# Reading an antibody interface against a GIY-YIG protein

The target is a GIY-YIG domain-containing protein from the candidate phyla of bacteria, and the sequence here may cover just one domain. Its site consists mainly of a C-terminal helix and short tail, together with nearby loops and a strand.

Target sequence: MYYVYLLVSLKTKELYIGYTNNLEKRLGAHNTNKSYSTKNKGPWIVVYCEMYKSKEDAKIREHRLKNYGQALNELKKRITGSLSLANLVREEVYKFGT

Starting antibody Fv: VH: QLQLQESGPGLVKPSETLTLTCTVSGGSMNLITGREVWIRQPPGKGLEWIGHILGLNAIVYNPSLKSRVTVSVDTSKNQFSLKLNSVAATDTALYYCARGPRATSKSSKPIWGQGTLVTVSS VL: QSALTQPASVSGSPGQSITISCTGTSSDARLLKYVSWYQQHPGKAPELMIYKVSNRASGVSDRFSGSKSGNTASLTISGLQAEDEADYYCSSVNDDFNMVFGGGTKLTVL

The two are predicted to dock like this:
């Protein structure tokens, strides 16, 4: 299985679009600063994921989401609740720890 | 009522790995917005945060422990776990698991387990 | 060393008010943006009393109040009672989402 995923930085609120055949391992790399593209901007949470049987289909999708603003904007309209998760996580941390 | 209970060995030998499990009962884990936390307290000393889960697979660790610690989740068993490698006498402590309050409820408070004492001894 | 400094102990008589301080290192005011206070009785888990500097947790008496000035957060307990005798910890979350606890303060009710 091949995955195209969106992360939100809890620190910067930036989006990251990625591709992998092992989602758990790849998310671990993003949150341990072992990925150059997301280094020092963690922690990151997953807000969306798509699965493909075809590696090529997944790579085409990732490319479109990264390079065509319309594709990303249309996706964002479908996942507004998921995109708000970063704010919920921050509020719960601040209430518990602080 | 949601409750947390720590389980694991009370005694661990130096250089070995400590594994603790926190079981959530009376409700399910919320992987998306849950706040699962490990905290420890050496006897007669203060509280030390070990790490916490910030939603799905976003785990943050105390920098002083990061090279030795792993936190994991098993949603099918309603559990989250702590592994601490290469333990020493300074790792002797009362270990708590906890779950942070919900942002959607002003009356929500953290829920703590009862704590489990782990002694590291030759 | 903790980035949050508390006095080791404080004491007061029943009916008095006492204040426990929590000071951040190096004038890092961002560490004190969201300070919480925990009460811990012997043999029990800590209990959240105050979060986000001054908000009382559910069920906590209005005798407990929190404030912040400069690089110091304060927990004030008015009308001191015997059951307030406990250890008190301040805590915060830094910009990397690390939790930090102060060293703790033992409150003795005389």
């Amino acid at each position: 299985m091949y995955y195209v995923y969106l992360l939100v930085s809890l620190k910067t609120k930036e989006l990251y679009i990625g591709y992998t055949n092992n989602l758990e391992k790849r998310l671990g790399a993003h949150n341990t600063n072992k990925s150059y593209s997301t280094k020092n901007k963690g922690p990151w949470i997953v807000v969306y994921c798509e699965m493909y049987k075809s590696k090529e289909d997944a790579k085409i999708r990732e490319h479109r989401l990264k390079n065509y603003g319309q594709a990303l904007n249309e996706l964002k309209k479908r996942i507004t609740g998921s995109l708000s998760l970063a704010n919920l996580v921050r509020e719960e941390v601040y209430k518990f720890g602080t | 009522q949601l409750q947390l209970q720590e389980s694991g060995p009370g005694l661990v030998k130096p250089s070995e790995t400590l594994t603790l499990t926190c079981t959530v009962s009376g409700g399910s884990m919320n992987l998306i917005t849950g706040r699962e936390v490990w905290i420890r307290q050496p006897p007669g000393k203060g509280l030390e945060w070990i790490g916490h889960i910030l939603g799905l697979n976003a785990i943050v660790y105390n920098p002083s422990l990061k090279s030795r610690v792993t936190v994991s989740v098993d949603t099918s068993k309603n559990q989250f776990s702590l592994k601490l490698n290469s333990v020493a006498a300074t790792d002797t402590a009362l270990y708590y698991c906890a779950r942070g309050p919900r942002a959607t409820s002003k009356s929500s408070k953290p829920i703590w387990g009862q704590g489990t004492l782990v002694t590291v001894s030759s | 060393q903790s980035a949050l400094t508390q006095p080791a102990s404080v004491s007061g008589s029943p009916g008095q008010s006492i204040t426990i301080s929590c000071t951040g290192t190096s004038s890092d005011a961002r560490l004190l943006k969201y300070v919480s206070w925990y009460q811990q009785h012997p043999g029990k888990a800590p209990e959240l009393m105050i979060y986000k500097v001054s908000n009382r947790a559910s069920g906590v008496s209005d005798r407990f109040s929190g404030s912040k000035s400069g690089n110091t957060a304060s927990l004030t307990i008015s009308g001191l009672q015997a059951e307030d005798e406990a250890d008190y910890y301040c805590s915060s979350v830094n910009d990397d989402f690390n939790m930090v606890f102060g060293g703790g303060t033992k409150l003795t009710v005389l």

The starting design surrounds target Phe96 and meets the helix at Glu92, Val93 and Lys95, while also covering Leu10 and Pro43. Binder residues are always labelled heavy or light, and all others belong to the target. Numbering runs sequentially along each chain rather than following an antibody scheme.

Each mutant is made from, and compared with, the best design so far, called the working design. All structures, gains, losses and neutral effects here are computational estimates, not measurements.

## 1. Heavy A103P/light F97L

Q: True or false: relative to the starting design, heavy A103P/light F97L would favor binding.

A: False; binding is predicted to suffer greatly. Heavy Ala103 hydrogen-bonds to target Glu92 through its backbone, and light Phe97 rests against Leu10, Pro43 and Arg90. Proline has no backbone NH and leucine offers less surface, so either could hurt, but the mutant cannot be placed reliably enough to check.

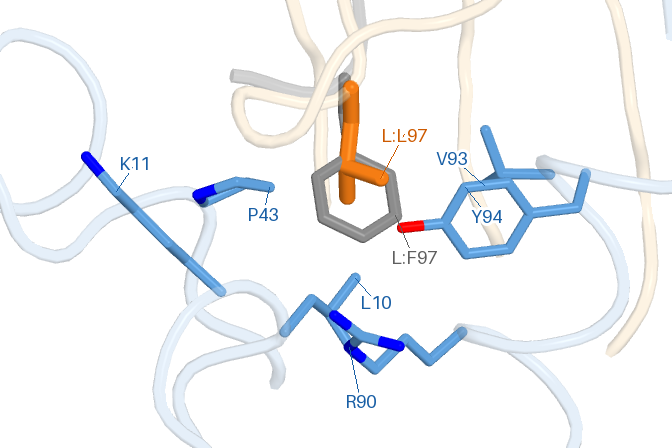
Light F97L near target Leu10, Pro43 and Arg90, with the old side chain gray, the new one orange and target residues blue. In every panel, a dashed line is a polar contact in that particular model; the text goes by what most predictions agree on, which may be fewer bonds.

## 2. Heavy S105A/light D96Y

Q: Is it true that heavy S105A/light D96Y would leave binding unaffected?

A: No, predicted binding drops. Heavy position 105 keeps its backbone hydrogen bond to target Lys95. Light Asp96, however, gives up a salt bridge with Lys11 for a tyrosine that only grazes it. The lost charge pair is a plausible cause, though neither edit is tested alone.

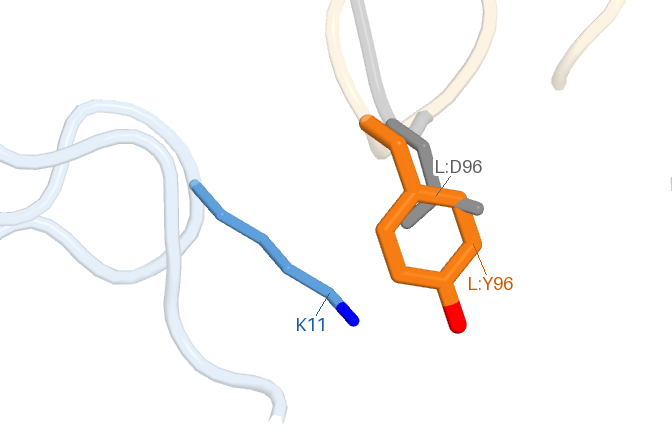
Light D96Y beside target Lys11.

## 3. Heavy K106Y/S108D

Q: Would heavy K106Y/S108D likely compromise the binder's hold?

A: Unlikely; the modelled hold stays about the same. Heavy position 106 has no lasting target contact as lysine or tyrosine, and heavy 108 loses only a glancing touch on Lys95. Little seems to be at stake for either side chain.

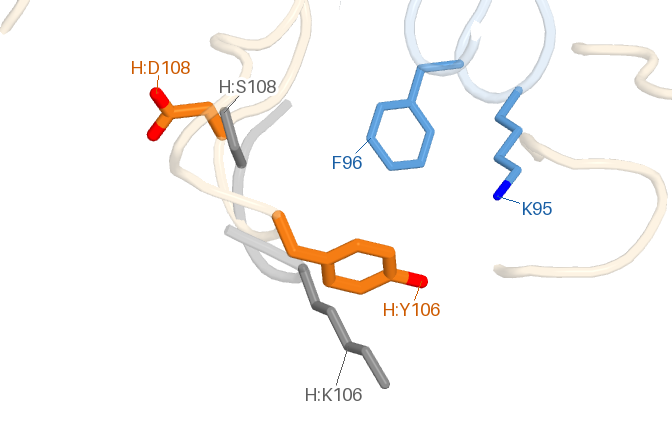
Heavy K106Y/S108D with target Lys95 and Phe96.

## 4. Heavy P101Y/A103K

Q: True or false: relative to the working design, heavy P101Y/A103K would favor binding.

A: False; predicted binding is essentially unaffected. Heavy Pro101 lies against target Lys95 and Phe96, and heavy Ala103 against Glu91 and Glu92, whereas their replacements make almost no contact. Heavy Arg35 gains a hydrogen bond to the Val93 backbone, but the contacts do not fully explain this tolerance.

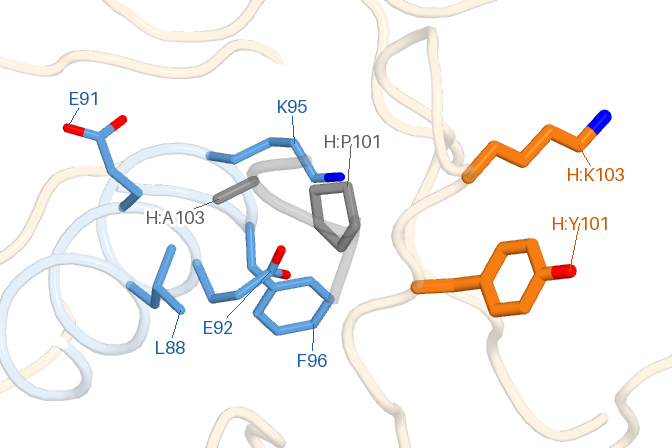
Heavy P101Y/A103K near target Glu91, Glu92, Lys95 and Phe96.

## 5. Heavy S107F/light M99L

Q: Is it true that heavy S107F/light M99L would leave binding unaffected?

A: Yes, essentially unaffected in the prediction. Heavy position 107 goes from brushing target Lys95 to leaning on Phe96, while light 99 moves its faint contact from Phe96 to Thr98. The pose shifts, adding contacts with Thr98 but losing a hydrogen bond to Asn31, and these changes may cancel.

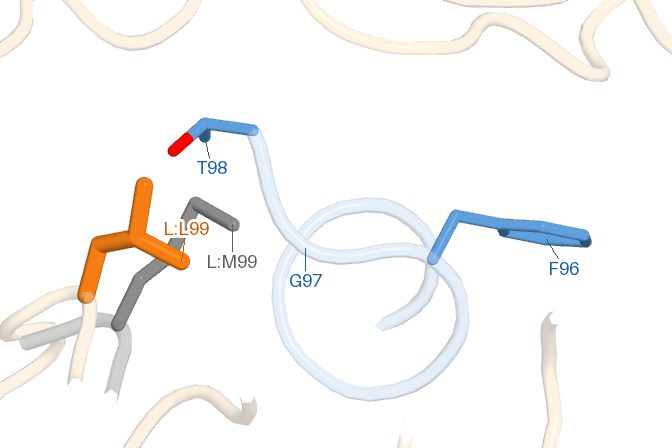
Light M99L with target Phe96, Gly97 and Thr98.

## 6. Heavy R35L

Q: Would heavy R35L likely compromise the binder's hold?

A: Unlikely; the hold is predicted to tighten greatly. Arginine in this CDR-H1 position forms a salt bridge with target Glu92. Leucine gives that up and nestles against Val93 and Phe96, while heavy Ile39 also reaches Phe96, and heavy Thr33 and heavy Leu54 reach Val89.

A compact nonpolar side chain probably suits this greasy helix face better than a charge that is costly to remove from water. This mutant becomes the working design.

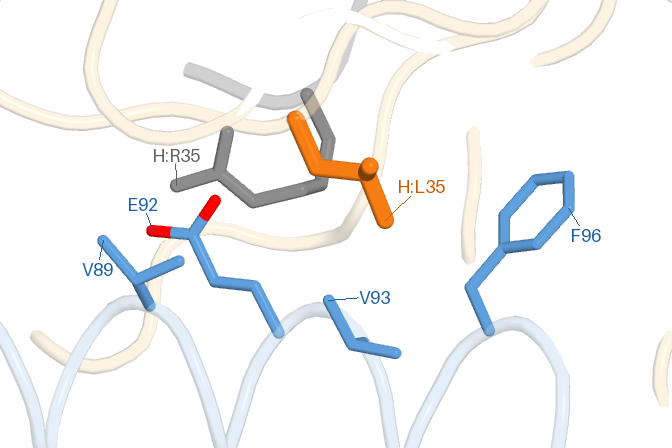
Heavy R35L among target Val89, Glu92, Val93 and Phe96.

## 7. Heavy P110Y

Q: True or false: relative to the new working design, heavy P110Y would favor binding.

A: False; computed binding falls sharply. Tyrosine retains the proline's contact with target Phe96 and adds a hydrogen bond to the Glu92 backbone. Yet light Tyr38 loses its packing against Phe96, light Ser36 its bond to Thr98, and heavy Pro101 its contact with Lys95. The larger ring may push its neighbors out of place.

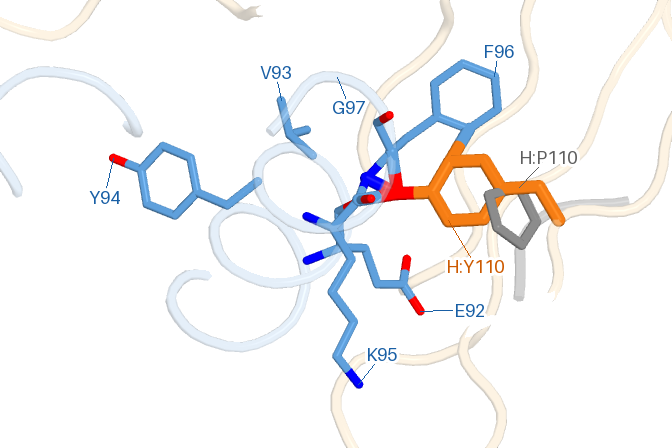
Heavy P110Y alongside target Glu92 through Gly97.

## 8. Light S92N

Q: Is it true that light S92N would leave binding unaffected?

A: Yes, predicted binding hardly moves. With serine or asparagine, this position forms a backbone-to-backbone hydrogen bond with target Gly97. That bond needs no side-chain atoms, which likely explains the tolerance.

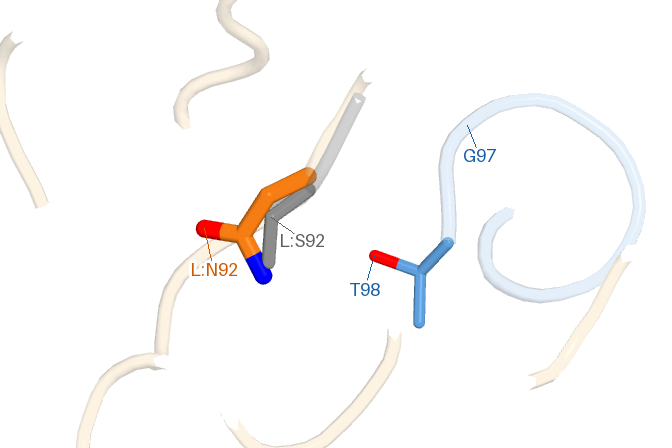
Light S92N beside target Gly97 and Thr98.

## 9. Heavy N57S/light M99G

Q: Would heavy N57S/light M99G likely compromise the binder's hold?

A: Unlikely; the modelled hold tightens. Heavy Asn57 hydrogen-bonds to the target backbone at Trp44 and Val46; serine keeps the Val46 bond and fits against that residue. Light Met99 touches Phe96 and Gly97, whereas glycine only skims Thr98.

Heavy Trp49 and heavy His52 now engage Thr98, suggesting that the tail has room to settle, although either edit could supply the gain. Both enter the working design.

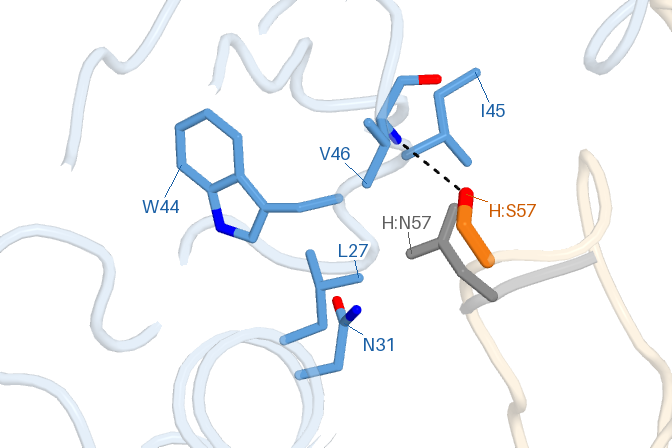
Heavy N57S by target Trp44, Ile45 and Val46.

## 10. Heavy A58L/light F97Q

Q: True or false: relative to the working design, heavy A58L/light F97Q would favor binding.

A: False; predicted binding is far weaker. Heavy Ala58 sits at the fringe of the target strand, while light Phe97 spans Leu10, Pro43, Arg90, Val93 and Tyr94. Polar glutamine may cover that patch poorly, or leucine may crowd the strand. No dependable pose emerges to settle the matter.

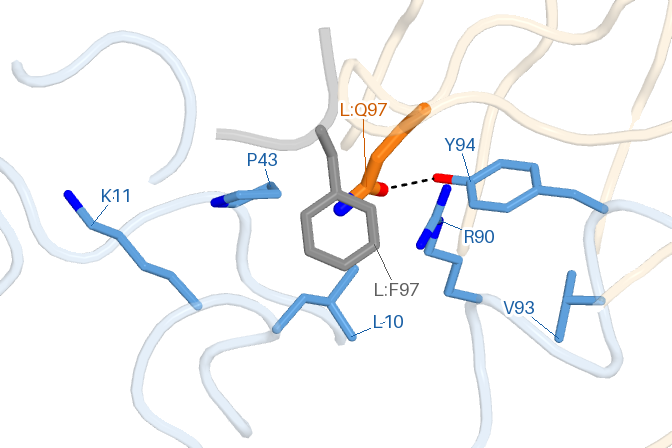
Light F97Q with target Leu10, Pro43, Arg90, Val93 and Tyr94.

## 11. Heavy S57G/light S91M

Q: Is it true that heavy S57G/light S91M would leave binding unaffected?

A: No, computed binding drops steeply. Both serines hydrogen-bond to target backbone, heavy Ser57 at Val46 and light Ser91 at Gly97. Both bonds vanish and the pose shifts. The methionine presses on Phe96 and Thr98, but that apparently cannot make up for the lost polar anchors.

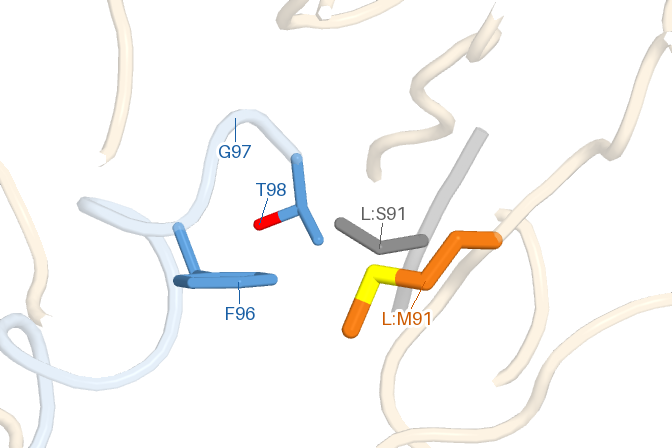
Light S91M near target Phe96, Gly97 and Thr98.

## 12. Heavy T33N

Q: Would heavy T33N likely compromise the binder's hold?

A: Unlikely; the hold is expected to stay much the same. Threonine hydrogen-bonds to target Glu92, and asparagine does likewise with some added packing. One small polar side chain seems able to stand in for the other.

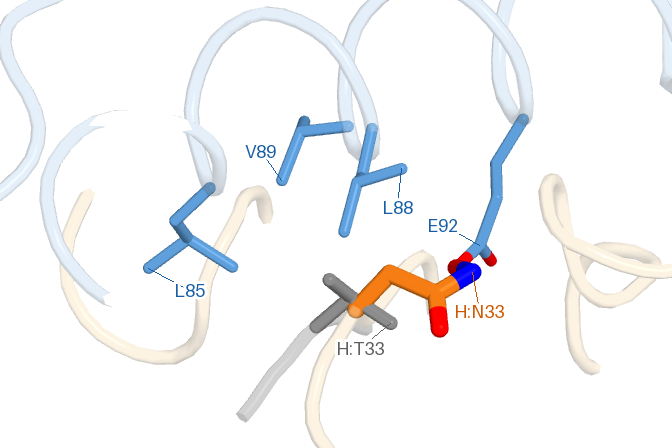
Heavy T33N with target Leu85, Leu88, Val89 and Glu92.

## 13. Light S36Y/G99Y

Q: True or false: relative to the working design, light S36Y/G99Y would favor binding.

A: False; it is predicted to disfavor binding strongly. The hydrogen bond from light position 36 moves from the backbone of target Lys95 to that of Tyr94. Light 99, formerly just within reach of Thr98, now meets Val93 and Phe96. Meanwhile heavy Leu35 and heavy His52 lose their bonds to Glu92 and Thr98, so the two rings may overfill the space around the tail.

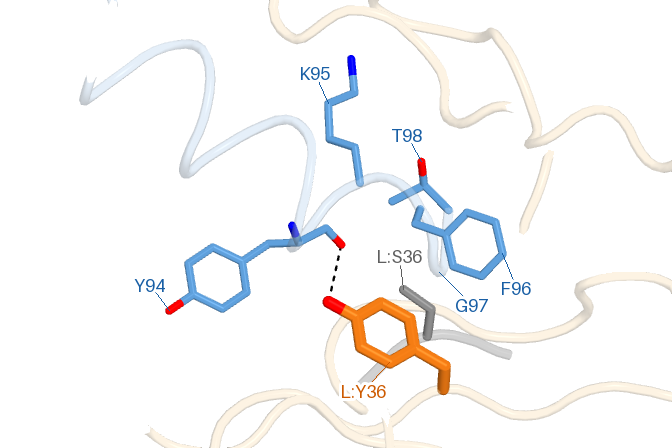
Light S36Y alongside target Tyr94 through Thr98.

## 14. Heavy G34I/G100L

Q: Is it true that heavy G34I/G100L would leave binding unaffected?

A: No, predicted binding drops a long way. Both glycines make only marginal target contact. Heavy Ile34 finds no steady partner, and heavy Leu100 reaches Phe96 while heavy Leu35 and heavy Ile39 lose it. The added bulk may displace established packing, or these loops may need glycine's backbone freedom.

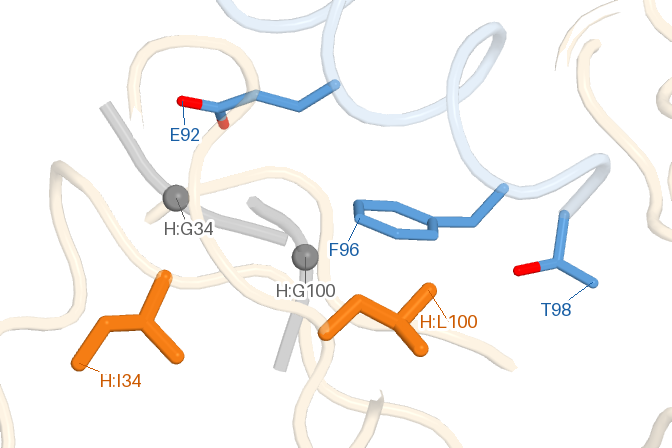
Heavy G34I/G100L with target Glu92, Phe96 and Thr98.

## 15. Heavy T33R

Q: Would heavy T33R likely compromise the binder's hold?

A: Unlikely; the computed hold is about the same. The threonine's hydrogen bond to target Glu92 becomes a salt bridge. Since threonine, asparagine and arginine fare alike, a polar partner seems sufficient here, with no clear bonus for charge.

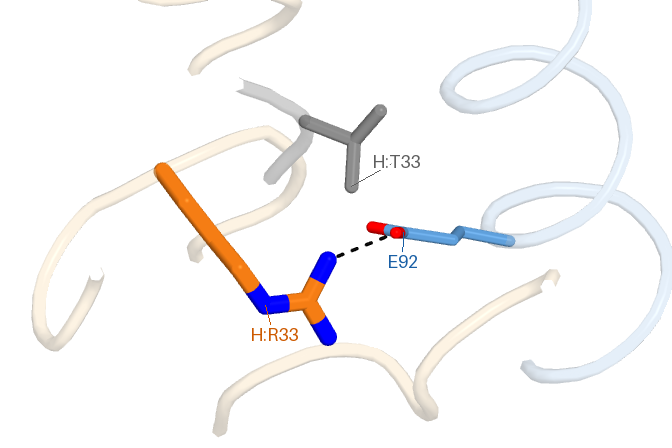
Heavy T33R beside target Glu92, with the old binder laid onto the new pose.

## 16. Heavy V37F/R102H

Q: True or false: relative to the working design, heavy V37F/R102H would favor binding.

A: False; modelled binding is much weaker. Heavy position 37 touches target Phe96 as valine or phenylalanine, and heavy 102 loses only a faint contact with Glu92. However, heavy Ala98 parts from Phe96, and heavy Pro101 and heavy Lys106 lose contacts with Lys95. Crowding by the new ring is plausible, but the pair leaves the cause open.

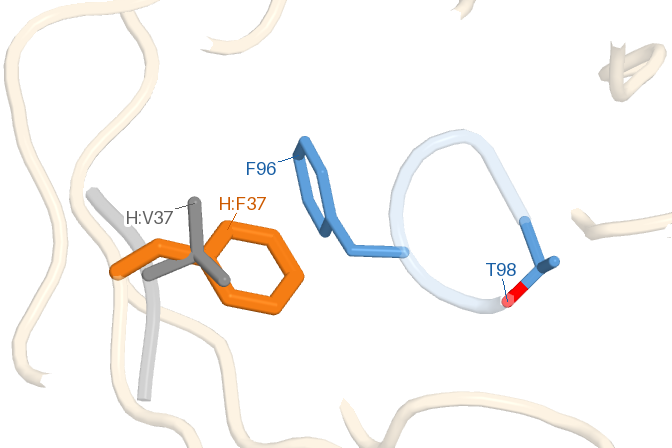
Heavy V37F near target Phe96 and Thr98.

## 17. Heavy H52Q/light N98Q

Q: Is it true that heavy H52Q/light N98Q would leave binding unaffected?

A: No, predicted binding rises. Heavy His52 hydrogen-bonds to the backbone of target Thr98; glutamine keeps that bond and adds another to the same residue. Light position 98, previously without a steady contact, now brushes Thr98, and heavy Gly34 gains a backbone bond to Glu92.

A flexible amide that both donates and accepts hydrogen bonds may suit this polar chain end. The edits are not tested separately, and both join the working design.

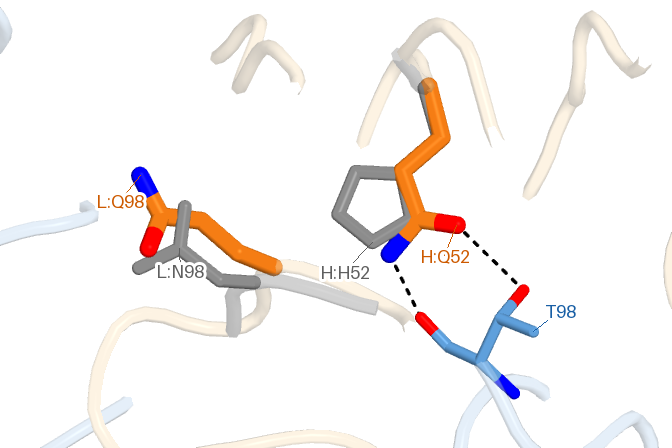
Heavy H52Q/light N98Q around target Thr98.

## 18. Light G99S

Q: Would light G99S likely compromise the binder's hold?

A: Yes, the hold is predicted to loosen. Serine makes fuller contact with target Thr98 than glycine does, but heavy Gly34 loses its bond to Glu92. In this arrangement, even a small side chain may nudge the tail or restrict the loop. The working design keeps glycine.

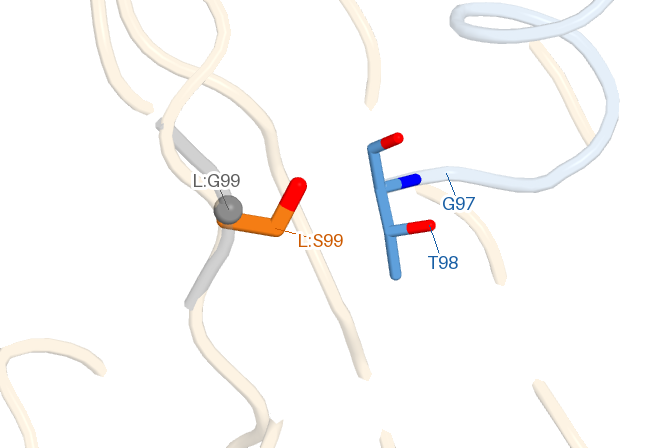
Light G99S beside target Gly97 and Thr98.

## The overall best design

The best design is mutant 17, carrying heavy R35L/H52Q/N57S and light N98Q/M99G. Its predicted binding is far better than that of the start, and its interface is modelled with confidence.

Final sequence: VH: QLQLQESGPGLVKPSETLTLTCTVSGGSMNLITGLEVWIRQPPGKGLEWIGQILGLSAIVYNPSLKSRVTVSVDTSKNQFSLKLNSVAATDTALYYCARGPRATSKSSKPIWGQGTLVTVSS VL: QSALTQPASVSGSPGQSITISCTGTSSDARLLKYVSWYQQHPGKAPELMIYKVSNRASGVSDRFSGSKSGNTASLTISGLQAEDEADYYCSSVNDDFQGVFGGGTKLTVL

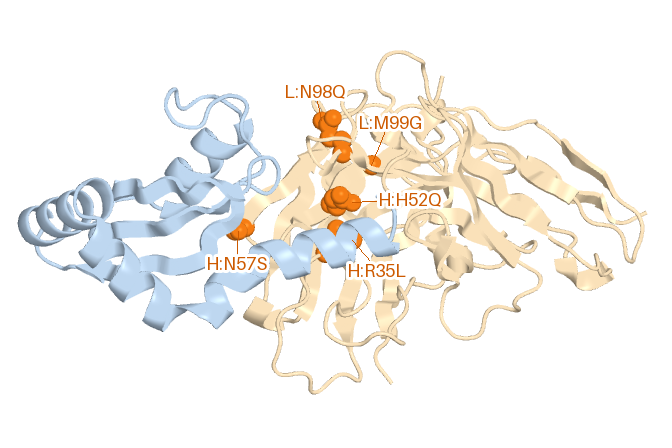
The whole final complex, with the target pale blue, the binder pale orange and side chains that differ from the start as orange spheres.

## What this target wants from a binder

The predictions favor a snug, largely nonpolar pocket for target Phe96, lined by heavy Leu35, Val37, Ile39, Ala98, Pro110 and Trp112, along with light Tyr38. Leucine in place of arginine at heavy 35 is the clearest single gain. They also favor keeping aromatic light Phe97 over Leu10 and Pro43, though that evidence comes from paired edits.

For exposed target backbone, the preferred partners are modest in size and polar: heavy Ser57 at Val46, light Ser36 at Lys95, light Ser91 at Gly97 and heavy Gln52 at Thr98. Glycine is favored at light 99, beside the tail. The value of charge depends on location: light Asp96 appears worth keeping opposite Lys11, while Glu92 needs no salt bridge.

Above all, the predictions advise against crowding Phe96 and the tail. Tyrosine at heavy 110 fares badly alone, as do pairs that add bulk at heavy 37 or 100, or at light 36 or 91. They favor side chains that fit while leaving their neighbors' contacts in place.